Mutational analysis of a nanobody designed against RelE

Target, the bacterial addiction module toxin RelE: MSRIVTFYKTIDGRCPIQYFLDSLPSKVTQKVTWILSLLEDLDVVPSSYFKKLVGTEEIWECRIQFGSNAYRIFCFFVDNSVIVLTHGFIKKSQKIPKYEIEKAEAYRRDFLERRKRHE

Starting nanobody, numbered sequentially along the chain: EVQLVESGGGLVQPGGSLRLSCAASGRDLDDDFQGWYRQAPGKGRELVAGILDEGGPDGYADSVKGRFTISRDNAKNTLYLQMNSLRPEDTAVYYCAFHEPDRVVKILRSKSYWGQGTLVTVSS

Co-folded model of the target and the binder:
Amino acid sequence: MSRIVTFYKTIDGRCPIQYFLDSLPSKVTQKVTWILSLLEDLDVVPSSYFKKLVGTEEIWECRIQFGSNAYRIFCFFVDNSVIVLTHGFIKKSQKIPKYEIEKAEAYRRDFLERRKRHE
Amino acid sequence: EVQLVESGGGLVQPGGSLRLSCAASGRDLDDDFQGWYRQAPGKGRELVAGILDEGGPDGYADSVKGRFTISRDNAKNTLYLQMNSLRPEDTAVYYCAFHEPDRVVKILRSKSYWGQGTLVTVSS
């Protein structure tokens, strides 16, 4: 069963994940797009690339290692077949900042509330 | 037109080795991300290993680490999977795939090309 990857957009039309992707070196963007295609095409994606974020109910992380840098993209599922990307960041320490988790959760709430109003 | 042809599958005893090949035409390997995938009967398709233009081999499944090696030969436009110390749970149809990432447009429209698959059976 294939999935659809889509981007969260704020109510004013900004796209945090797109801004993040536009900031990346070309070769990193290529690896990100490859990992995202795995999410669309495979039933099982290696946990080194994709896993549920511990301590949250609904947030997942795409994990991208390239050279010495660790990149993260947070996302969530809708109806088990749609993956919505919220935003991305470079992991600068061993622990993910709480701010990034809270941001993903806020974006998820905004997405789901607006989706209900339109369907 | 992109075509991918896998070969090298077969029946092998546990502990044996096989080398899979994926010959590509219509596109150069060195511009794309490539991977080997497998699908066991009644299960979903999983990534076995990928290889990146820069960075080399990546994404080995935990169950194959230390036993399988992905490589490519850009001059022959061919992707390889060396499989050693084979186990019955490695029995599956193995597929190669090329992935065209969208470098400047939405990722949602990326194109993947798949081979027809080659069967590997590991049994006594």

Every structure, gain, loss and neutral effect described here is computed rather than measured.

1. The CDR3 variant P101Y/L108M is predicted to be tolerated. Tyrosine keeps the proline's packing against target Q30 and T33 and adds T29, while the side chain at 108 moves from target V5 to F7 and L21. These contacts bring no net advantage, and the starting design remains the parent sequence.

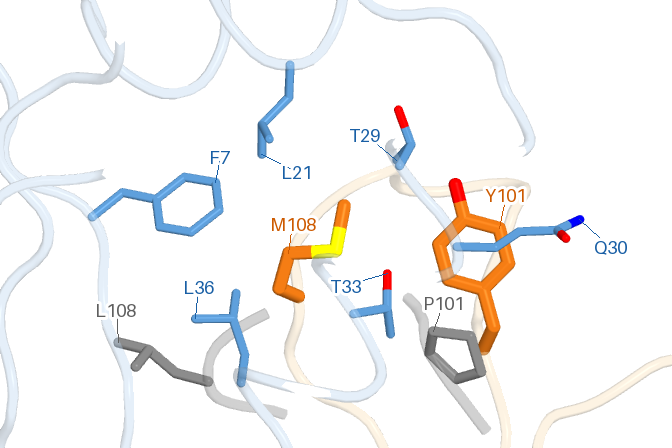
P101Y/L108M near target F7, L21, T29, Q30 and T33, with the old binder overlaid on the new pose (old side chains gray, new orange, target blue). Here and below, any dashes link polar atoms that lie close in one sampled model; the text counts only contacts that most of the models share.

2. F33P/S110P gives a predicted gain and becomes the parent sequence. In CDR1, P33 retains contact with target Q30 and W34 but gives up K31. In CDR3, P110 rests against target helix residues T33, W34 and S37, where serine had no stable partner. Proline may supply both nonpolar surface and loop rigidity, although this variant cannot separate the two mutations.

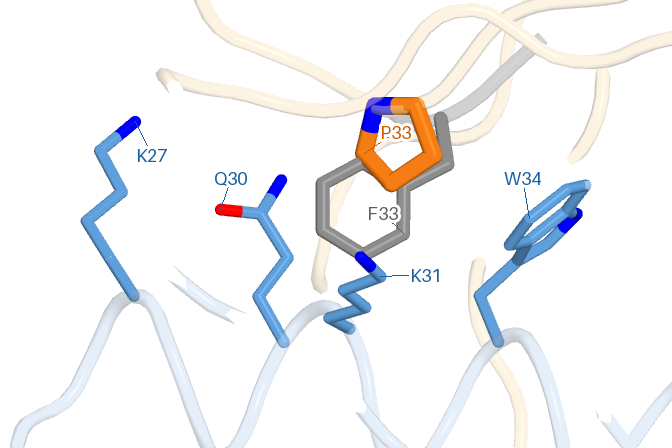
F33P beside target K27, Q30, K31 and W34.

3. L108T, in CDR3, is predicted to improve binding and is carried forward. Leucine lay against target F7, whereas threonine only grazes target T33. The benefit may come from its neighbors: binder I107 now reaches target L21, and binder K106 hydrogen-bonds to the backbone of target D22.

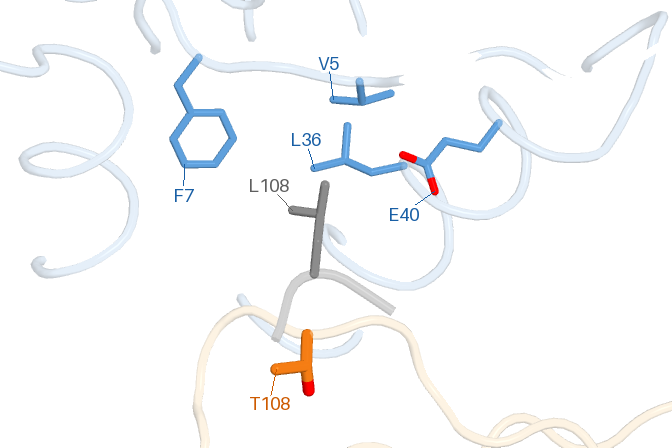
L108T with target V5, F7, L36 and E40.

4. P110N is computed to be strongly unfavorable. Asparagine hydrogen-bonds to the backbone of target Q30 but loses the proline's packing against target W34 and S37. A flexible polar side chain appears to be a poor substitute for a rigid ring beside the tryptophan, and P110 stays.

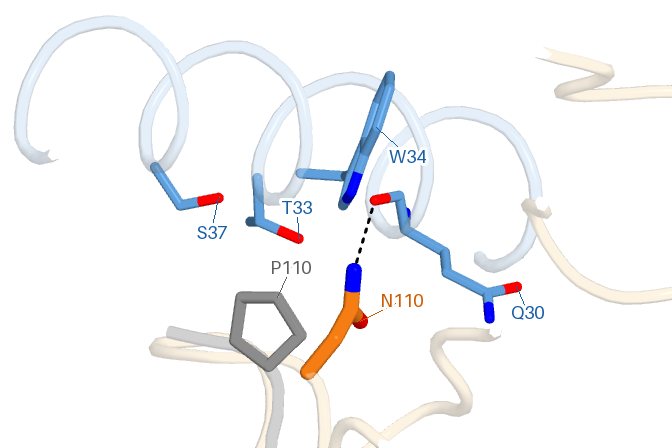
P110N among target Q30, T33, W34 and S37.

5. P33F/D58F produces a large predicted loss and is discarded. In the parent sequence, P33 touches target W34, while D58 in CDR2 forms a salt bridge with target K31 and a hydrogen bond with target Y49. Phenylalanine can make neither polar interaction, but the variant cannot be placed reliably on RelE, so its contacts and the cause of the loss remain uncertain.

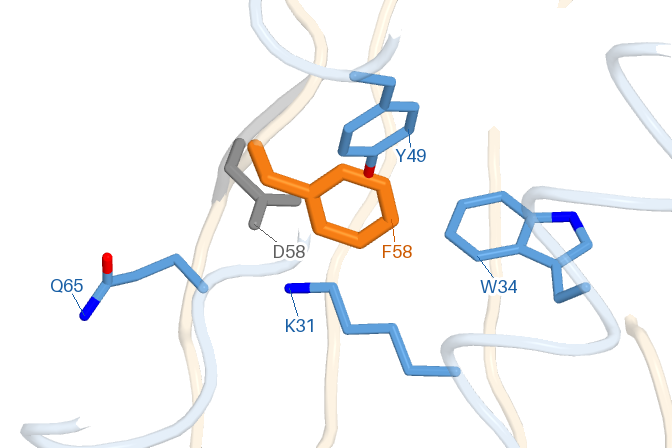
D58F overlaid on the earlier pose, with target K31, W34, Y49 and Q65.

6. R109L, in CDR3, is predicted to be advantageous and joins the parent sequence. Arginine formed salt bridges with target E40 and D41; leucine instead lies against T33, L36 and E40 of the same helix. Nonpolar packing seems to suit this surface better than charge pairing, which is often worth little when exposed to water. CDR2 also regains contacts, including binder D53 with target K27 and binder G59 with target Y49.

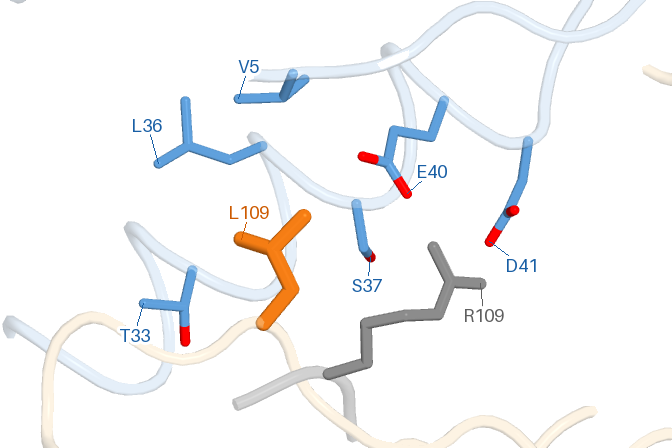
R109L alongside target T33, L36, E40 and D41.

7. The CDR1 pair D32N/Q34M is predicted to impair binding and is not retained. Neither original residue has a lasting target contact; N32 merely brushes target Q30, and M34 still has no partner. The effect may be indirect, since binder K106 loses target L24 and T29, and binder L109 loses target T33.

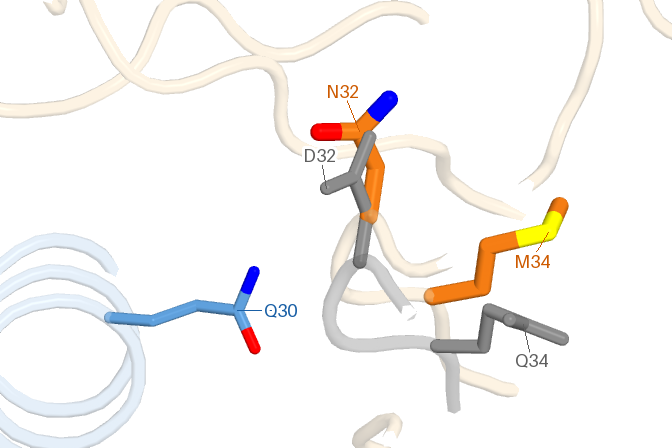
D32N/Q34M shown with target Q30.

8. D31T is computed to be neutral, leaving the parent sequence unchanged. Aspartate and threonine both make only glancing contact with target K27 and Q30, which suggests that this CDR1 position has little need of a negative charge.

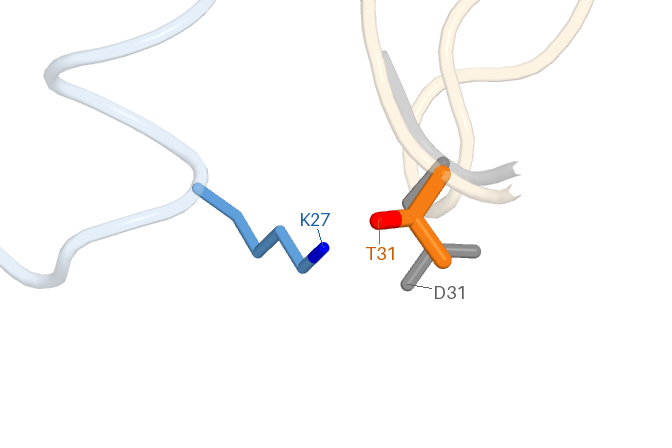
D31T near target K27.

9. T108Y leads to a predicted loss. Threonine scarcely meets RelE, whereas tyrosine spreads over target F7, Q18, L21, D22 and T29 and hydrogen-bonds to D22. However, binder K106 loses target L24 and T29, and binder H99 loses its hydrogen bond to target W34. The ring may gain its contacts at the expense of the rest of CDR3, and threonine is kept.

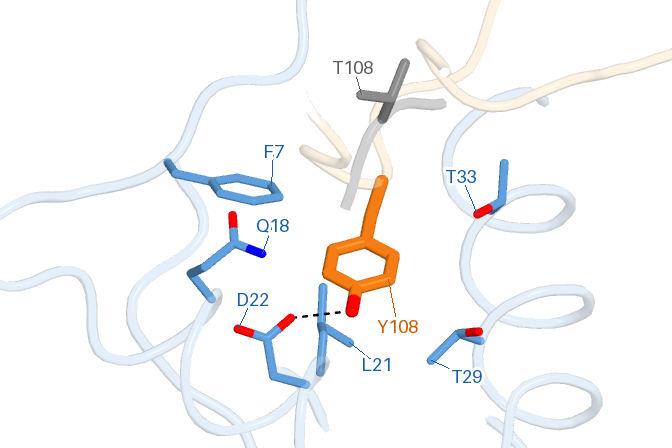
T108Y with target F7, Q18, L21, D22, T29 and T33.

10. D58L is predicted to be severely damaging and is dropped. The salt bridge to target K31 and the hydrogen bond to target Y49 disappear, and leucine settles against target W34 as the nanobody shifts position. The aspartate's polar interactions probably hold CDR2 in register, a role that a hydrocarbon of similar size cannot fill.

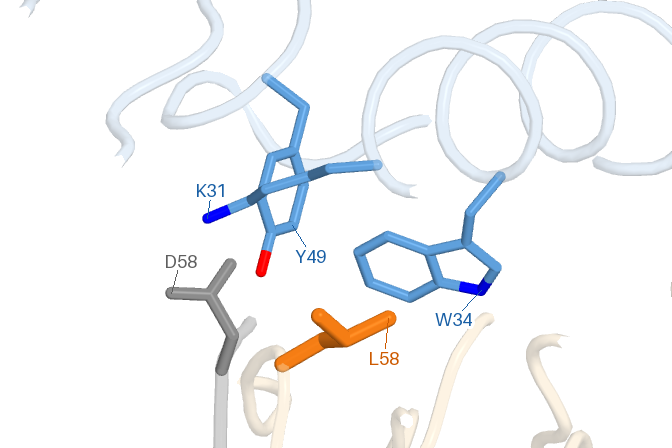
D58L beside target K31, W34 and Y49.

11. G59R, in CDR2, causes a large predicted loss. The glycine backbone hydrogen-bonds to target Y49, while arginine finds no stable partner, and neighboring binder D58 also loses its hydrogen bond to that tyrosine. Glycine is retained, and may allow a close approach or backbone shape that a long side chain prevents.

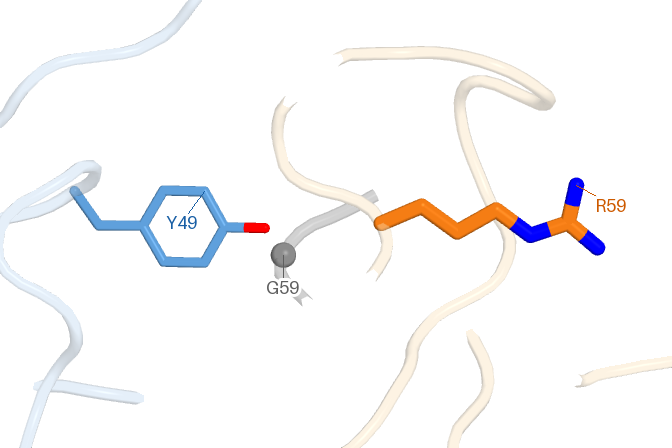
G59R next to target Y49.

12. L109K is computed to be unfavorable, so leucine stays. Lysine touches target S37 and restores the salt bridges to E40 and D41, but gives up leucine's packing against target T33, L36 and E40. As with arginine, complementary charge appears less useful here than a nonpolar fit to the helix.

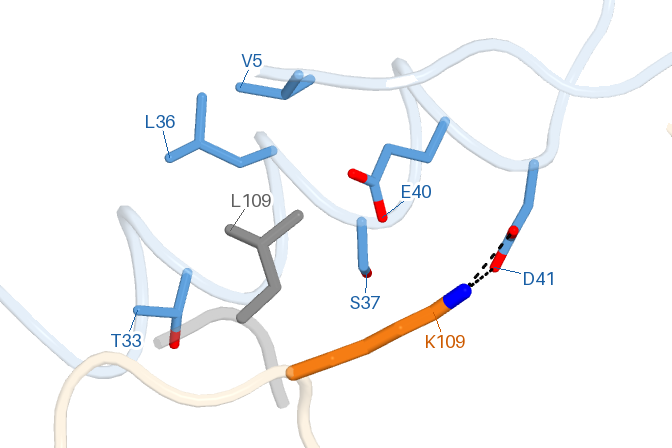
L109K with target T33, L36, S37, E40 and D41.

13. P33A is predicted to be damaging and is set aside. Alanine keeps the contact with target W34 and adds Q30, but binder H99 loses its hydrogen bond to target W34, and binder D53 its salt bridge to target K27. Proline may therefore matter for shaping CDR1 and positioning the adjacent loops.

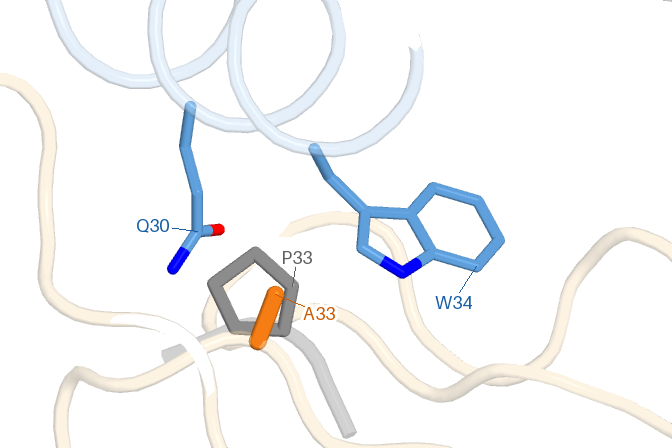
P33A near target Q30 and W34.

14. For the CDR3 variant P101A/I107L, the result is a predicted loss. Alanine preserves the contact with target Q30. Isoleucine reaches target F7, I17, Q18 and L21, of which leucine retains only F7 and Q18. Its different branching may fit this largely hydrophobic patch less well, though removing the proline could also contribute. Neither mutation is kept.

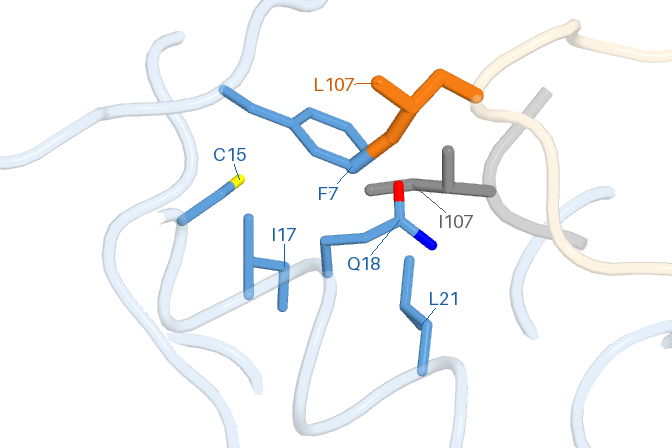
I107L among target F7, C15, I17, Q18 and L21.

15. L109D is predicted to impair binding greatly and is rejected. Leucine's packing against target T33, L36 and E40 is lost, and aspartate makes no persistent contact in its place. Repulsion from target E40 and D41 plausibly explains why it fares worse than lysine.

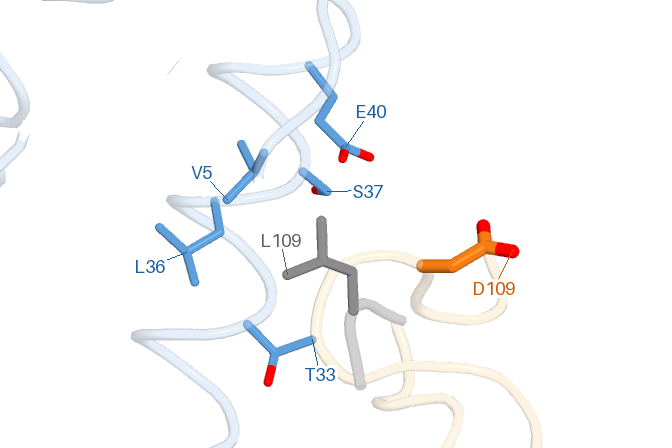
L109D alongside target T33, L36, S37 and E40.

16. D31T/Q34M is computed to be unfavorable and is not adopted. T31 turns a marginal contact into a backbone hydrogen bond with target Q30, while binder position 34 has no steady partner before or after. Because D31T alone is tolerated and both variants containing Q34M lose ground, methionine is the likelier cause. It may act indirectly, as both also lose the contacts of binder K106 with target L24 and T29.

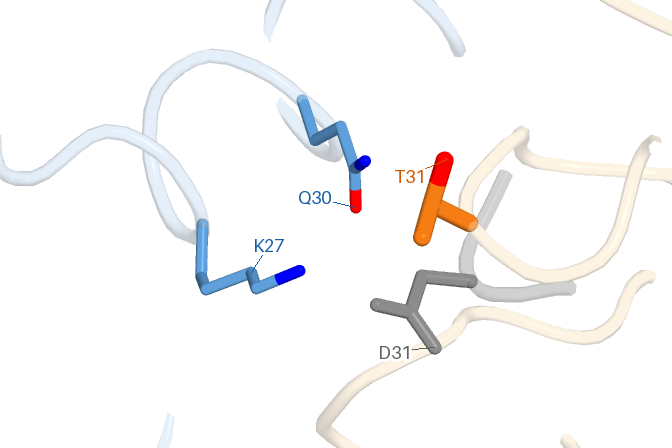
D31T with target K27 and Q30.

17. D28T/D31T is predicted to be tolerated, and the parent sequence stands. Position 28 does not engage RelE with either side chain, and position 31 continues to skim target K27 and Q30. These CDR1 charges seem to contribute little.

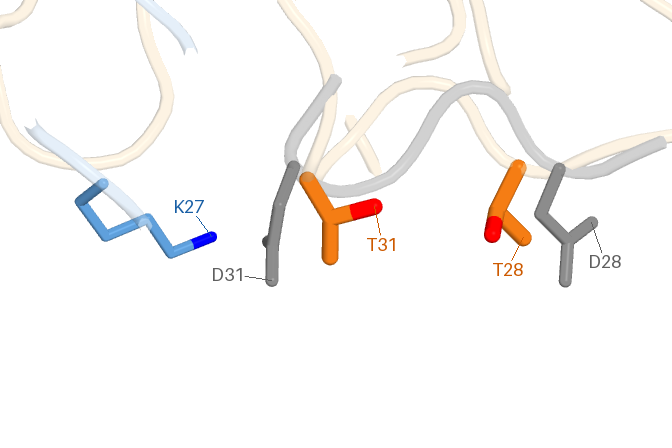
D28T/D31T shown with target K27.

18. I107V has essentially no predicted effect, and isoleucine remains. Valine loses target I17 but holds F7, Q18 and L21. Unlike leucine, it shares isoleucine's branching at the β-carbon, which may help preserve the fit against target L21.

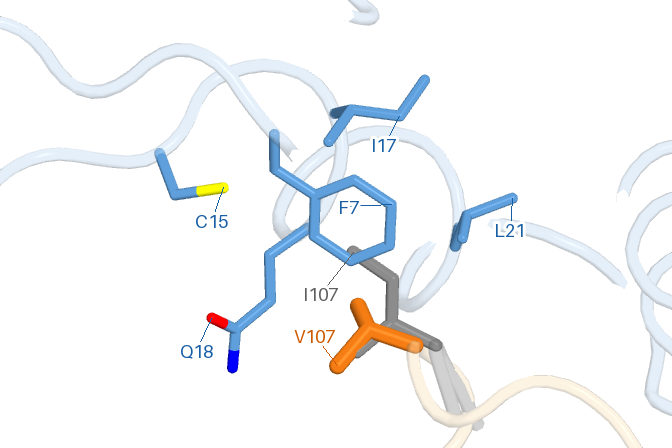
I107V among target F7, C15, I17, Q18 and L21.

The best design overall is variant 6, which carries F33P/L108T/R109L/S110P. It shows a large predicted gain over the starting nanobody, and its interface is modelled with confidence.

Final sequence: EVQLVESGGGLVQPGGSLRLSCAASGRDLDDDPQGWYRQAPGKGRELVAGILDEGGPDGYADSVKGRFTISRDNAKNTLYLQMNSLRPEDTAVYYCAFHEPDRVVKITLPKSYWGQGTLVTVSS

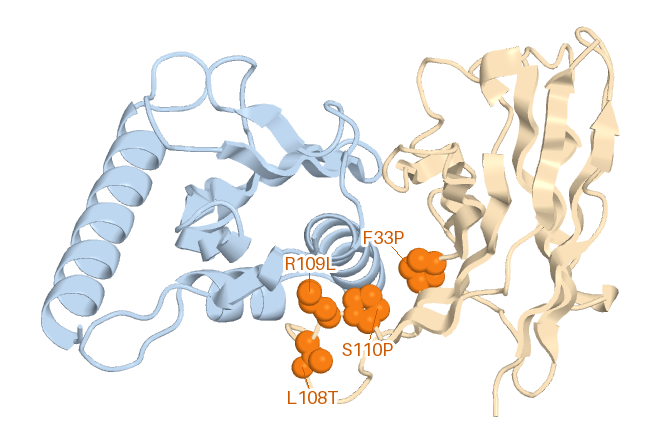
The final complex, with RelE pale blue, the nanobody pale orange and side chains that differ from the start as orange spheres.

The predictions favor a binder that covers the RelE helix around W34 with mostly nonpolar side chains. Binder P33, L47, L52, H99 and P110 surround that tryptophan, and binder Y37 and H99 hydrogen-bond to it. In CDR3, the preferred arrangement is isoleucine or valine at 107 against target F7 and L21, a small threonine at 108, leucine at 109 against target T33 and L36, and proline at 110. CDR2 supplies the polar anchor, with aspartate at 58 for target K31 and Y49 and glycine at 59 for the backbone hydrogen bond to Y49. Binder positions 28 and 31 accept threonine without benefit.

The predictions most strongly disfavor a hydrophobic residue at binder position 58, arginine at 59, aspartate at 109 and asparagine at 110. They also weigh against alanine at 33, tyrosine at 108, a positive charge at 109 and probably methionine at 34. On this target, added contacts appear to be worth little when they unsettle the neighboring loop residues.